# Substitutions in a minibinder against uroporphyrin-III C-methyltransferase

The target was a bacterial uroporphyrin-III C-methyltransferase.

Target sequence: MIKTKRVYEPKEETDGLRILVDRLWPRGIKKDKIDLWLKDIAPSDEIRKFYHESKDFEAFKKKYIEELKEKDTKELLELAKQNTITLLYASKEPQNNAVVLKEYLDWILEKQK

Starting binder sequence: MSKADRVYNDMIMEFGGYGSPGNEKEFNAILSKYEKISSKLSLEDLKELKKQVESWRKEFEIEGQYIDNALSPKESDRVIAVIQKLIDEKEQ

Every structure and binding effect described here was predicted by computation rather than measured.

## E63Y+A70Y

With E63Y+A70Y, predicted binding went down from the start. The binder's helix 3 residue E63 had formed a salt bridge with target R48, while its loop residue A70 made backbone hydrogen bonds to target W25 and R27. The new design could not be placed reliably, and either lost charge or added bulk might have been responsible.

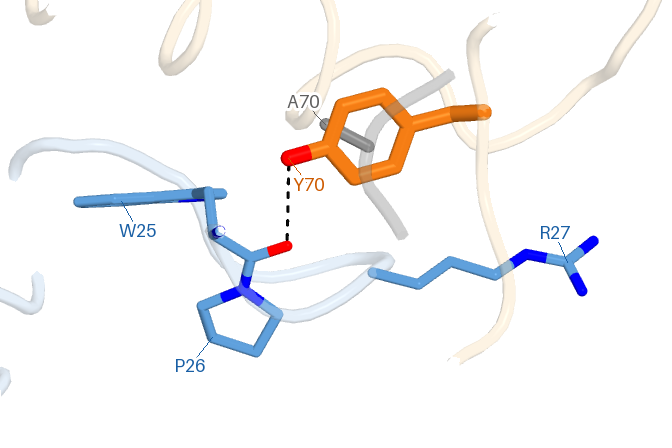
A70Y beside target W25, P26 and R27, with the old side chain gray, the new one orange and target residues blue. Here and below, any dashes link polar atoms that lie close in one sampled model; the text counts only contacts that most of the models share.

## E75K

E75K, in helix 4, was evaluated for binding, and the prediction was unfavorable. The glutamate had paired with target R27. No dependable complex emerged, but lysine would presumably turn that attraction into repulsion.

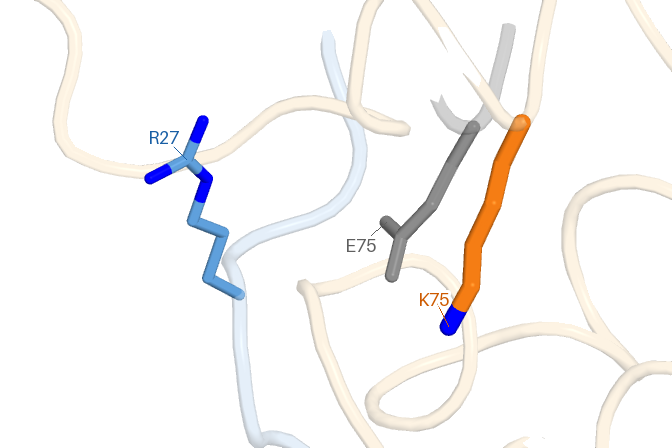
E75K beside target R27.

## N69E+L71W

Under N69E+L71W, the interface was predicted to weaken. In the binder's loop, N69 had rested against target L24, and L71 had only grazed target R27. The new binding geometry was uncertain, and the two effects could not be separated.

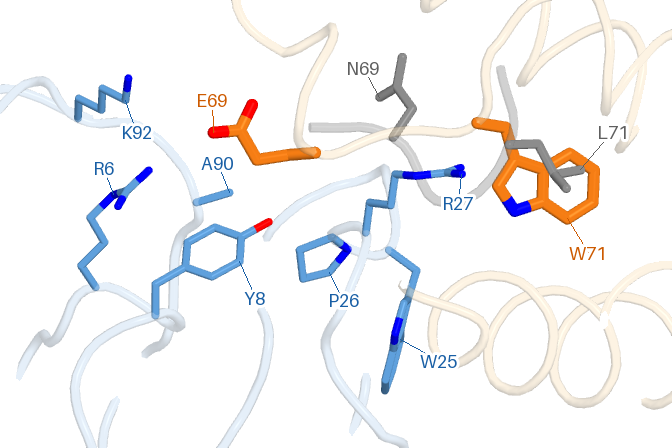
N69E+L71W overlaid on the earlier pose, near target W25, P26, R27 and A90.

## E75W

The computed outcome of E75W was a loss of binding, with no trustworthy placement. Tryptophan, like lysine, cannot form a salt bridge with target R27, so both results suggested that the negative charge mattered.

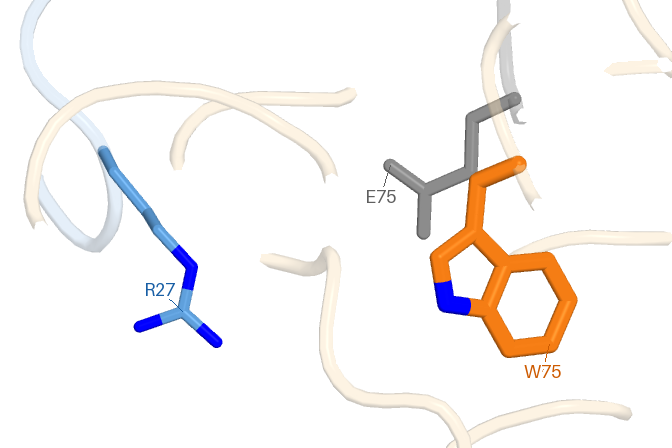
E75W beside target R27.

## E59R

With E59R, in helix 3, predicted binding fell. The glutamate had touched target L24 and paired with target R48, but lay near the like-charged target D45. The arrangement with arginine was unresolved; its long, positive side chain may have traded repulsion from D45 for crowding and repulsion at R48.

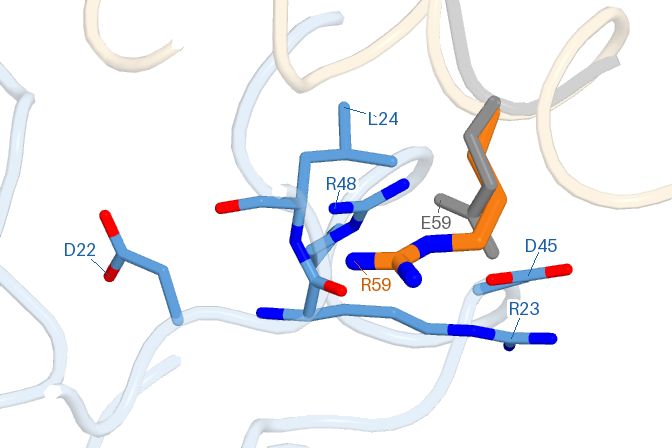
E59R overlaid on the earlier pose, near target R23, L24, D45 and R48.

## M13F+E63Y

For M13F+E63Y, the binding prediction was unfavorable. Binder M13, in helix 1, had nestled against target W25, K31 and W37. A rigid ring might fit there less well than flexible methionine, but E63Y also removed the charge facing target R48, and no reliable model distinguished these explanations.

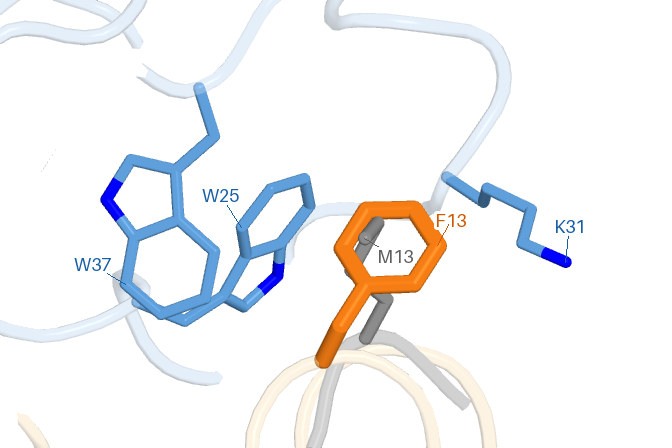
M13F among target W25, K31 and W37.

## A70W

Under A70W, the interface was expected to become weaker. The binder's position was uncertain, but a large indole ring could plausibly hinder the close backbone approach to target W25 and R27 that alanine had allowed.

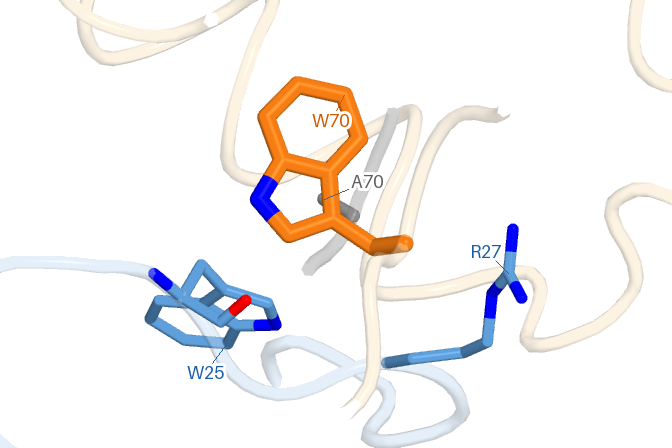
A70W beside target W25 and R27.

## M13E

The outcome of M13E was a predicted loss of binding, so the start remained the best design so far. No convincing complex was obtained. Although target K31 offered an opposite charge, burying a carboxylate against target W25 and W37 was probably costly.

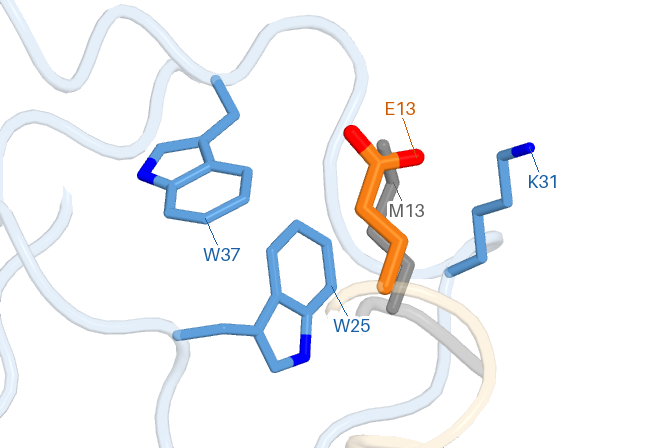
M13E among target W25, K31 and W37.

## N69P

With N69P, predicted binding went up. Proline kept the asparagine's contact with target L24 and added a backbone hydrogen bond to target R27, while binder I62 gained contact with target R48. Proline restricts backbone motion and may have held the loop in a suitable shape. This became the best design so far.

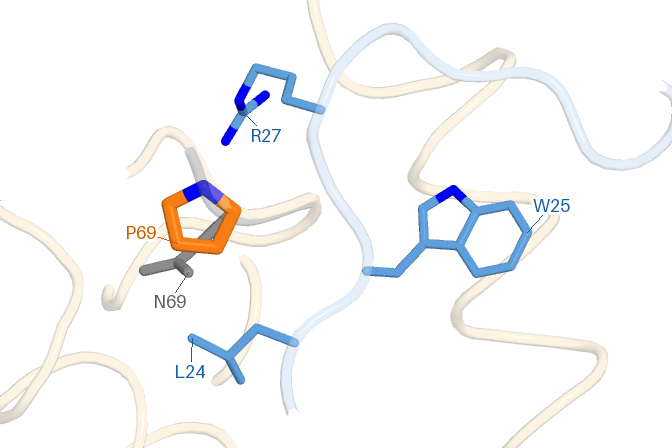
N69P beside target L24, W25 and R27.

## D68F

D68F was evaluated on the N69P design, and the prediction was strongly unfavorable. This loop aspartate had lain against target R27, holding it through both a backbone hydrogen bond and a salt bridge. The variant had no reliable placement, but losing the charge pair was a likely cause.

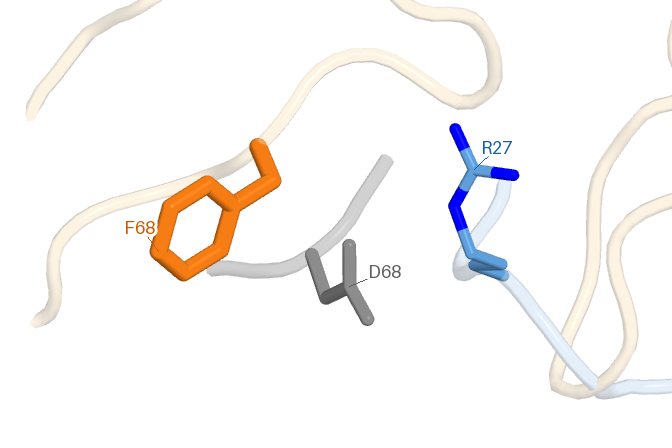
D68F overlaid on the earlier pose, beside target R27.

## L71Q

Under L71Q, the interface was predicted to become much weaker. The loop leucine had hardly reached target R27, and the new complex was unresolved, so the contacts did not explain this large loss.

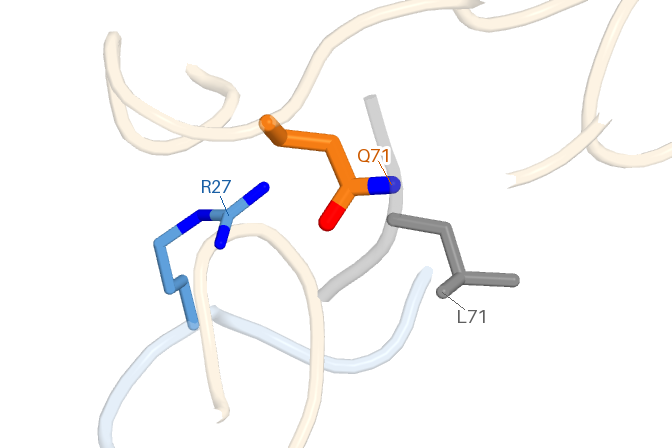
L71Q overlaid on the earlier pose, beside target R27.

## E59S

The computed outcome of E59S was a large gain in binding. Serine gave up the salt bridge to target R48, stayed against target L24, and replaced the like-charge encounter with target D45 by a hydrogen bond. Binder E63 gained contact with target L24 and a hydrogen bond to target H52, and binder D5 paired with target K39.

Since arginine had also removed the negative charge yet fared worse, the site seemed to suit a small, neutral, polar residue. E59S joined N69P in the best design so far.

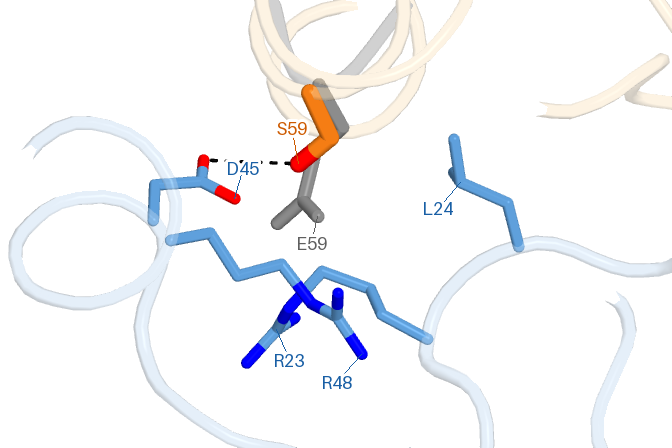
E59S among target R23, L24, D45 and R48.

## F60A+I67M

With F60A+I67M, predicted binding rose, and both were carried forward. In the binder's loop, methionine kept isoleucine's contacts with target L24 and A90 and also reached target P26. Position 60, in helix 3, only skimmed target L24 before and after. Binder D5 and I62 lost their contacts with target K39 and R48, respectively. Methionine's reach may have helped, but neither substitution was tested alone.

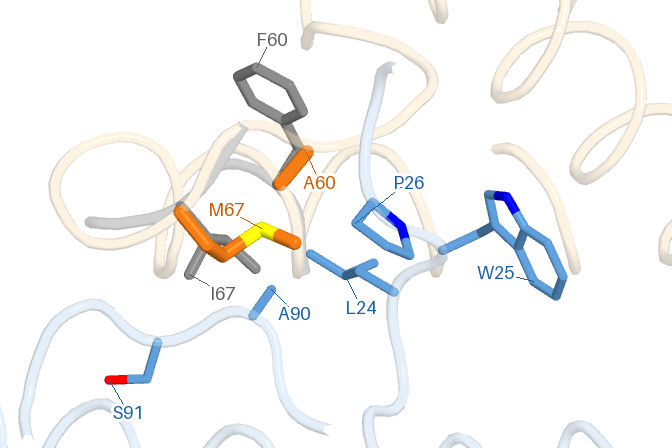
F60A+I67M near target L24, P26 and A90.

## K58Y+Y66E

For K58Y+Y66E, the binding prediction was neutral. In helix 3, the new tyrosine leaned on target D45, which lysine had scarcely met. Binder loop position 66 exchanged contact with target H52 and a hydrogen bond to target K55 for a salt bridge with K55, close to the negative target E93. Gains and losses may have cancelled, and the pair was not kept.

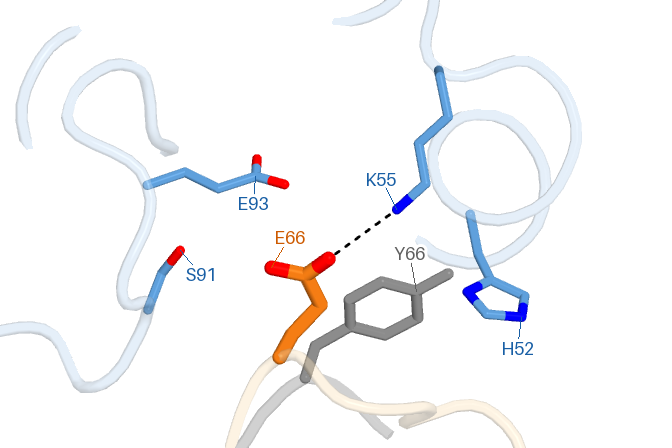
Y66E near target H52, K55 and E93.

## W56F

Under W56F, in helix 3, the modelled interface became neither stronger nor weaker. The smaller ring still met target L24 but no longer W25 or W37. A salt bridge from binder D5 to target K39 and a backbone hydrogen bond from binder Y66 to target K92 perhaps compensated. Tryptophan was retained.

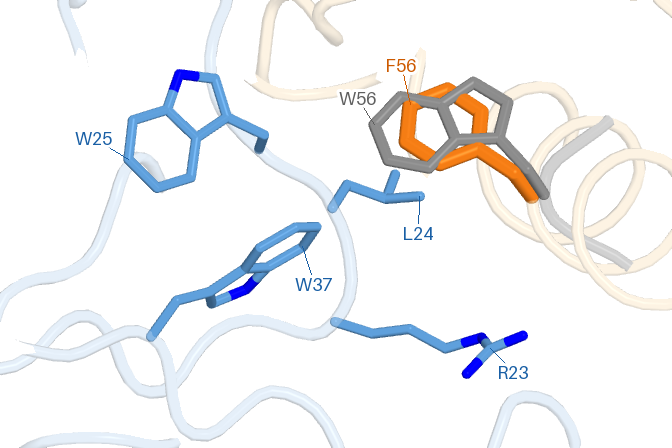
W56F near target L24, W25 and W37.

## N9E+G16W

The outcome of N9E+G16W, both in helix 1, was a large predicted loss of binding. Binder N9 had touched target W37 and hydrogen-bonded to target K39, while binder G16 bonded backbone to backbone with target G28. Tryptophan may have blocked that close approach, although without a dependable complex or separate tests the cause stayed open.

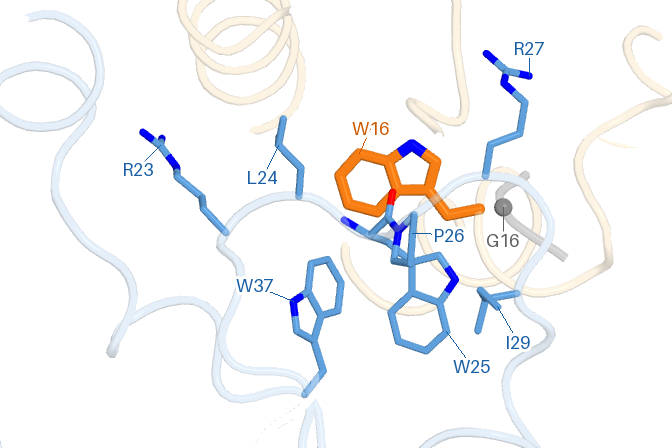
G16W overlaid on the earlier pose, near target W25, R27, I29 and W37.

## A70F

With A70F, predicted binding dropped sharply. Phenylalanine lay against target W25 and R27, but alanine's backbone hydrogen bond to W25 disappeared. Binder I12 and W56 also lost contact with target W25, and W56 with target W37. Together with the earlier aromatics at this position, this suggested that bulk here disturbed the surrounding fit.

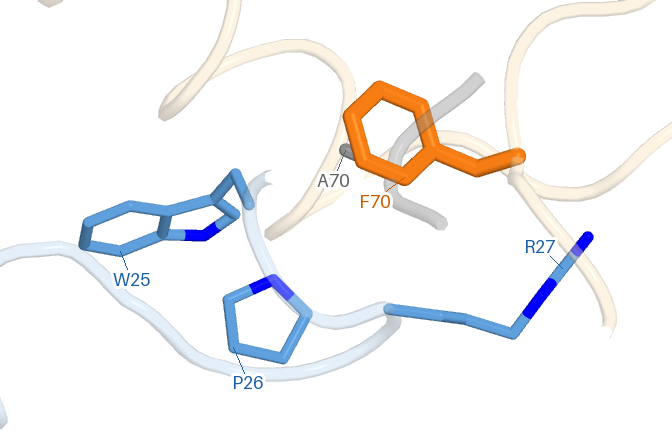
A70F beside target W25, P26 and R27.

## W56F+E63D

W56F+E63D was evaluated, and the predicted effect was neutral. Phenylalanine again lost target W25 and W37. The shorter aspartate no longer rested against target H52, but kept the hydrogen bond to it and the salt bridge to target R48. As W56F alone had been neutral, either acid seemed acceptable at position 63. Neither substitution was kept.

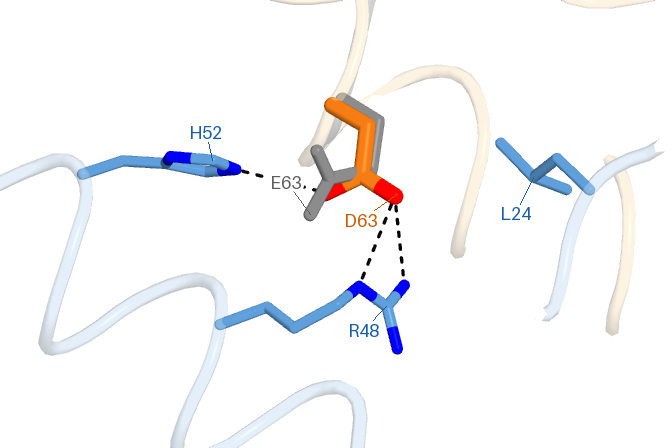
E63D near target L24, R48 and H52.

## N69P+E59S+F60A+I67M

The best design overall carried N69P+E59S+F60A+I67M. It was predicted to bind far better than the start, and its interface was modelled with confidence.

Final binder sequence: MSKADRVYNDMIMEFGGYGSPGNEKEFNAILSKYEKISSKLSLEDLKELKKQVESWRKSAEIEGQYMDPALSPKESDRVIAVIQKLIDEKEQ

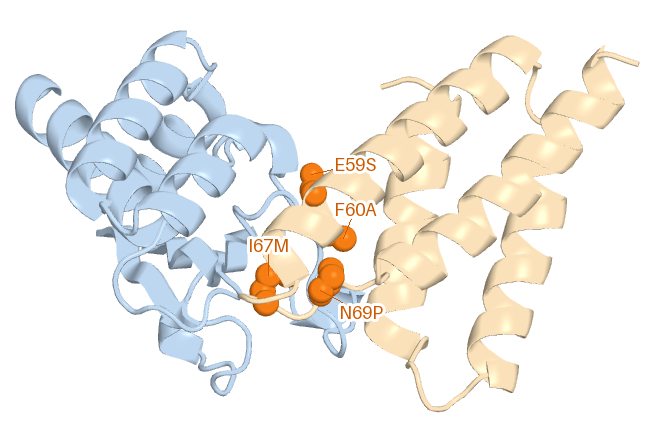
The whole final complex, with the target pale blue, the binder pale orange and side chains that differ from the start as orange spheres.

## What this target wants from a binder

The predictions favored a binder loop lying backbone to backbone with target W25 and R27, with proline at 69, a small residue at 70, and acids at 68 and 75 to pair with R27. They also favored nonpolar side chains over target L24, W25, P26 and W37, supplied by binder I12, M13, an aromatic at 56, and M67, which was tested only alongside A60. In helix 3, a small polar residue at 59 suited target D45, and an acid at 63 suited target R48 and H52.

The predictions argued against aromatics at binder position 70, long charged residues at 59, glutamate at 13, glutamine at 71, and removing the acid at 68 or 75. They also favored keeping binder N9 and G16, though those were changed only together.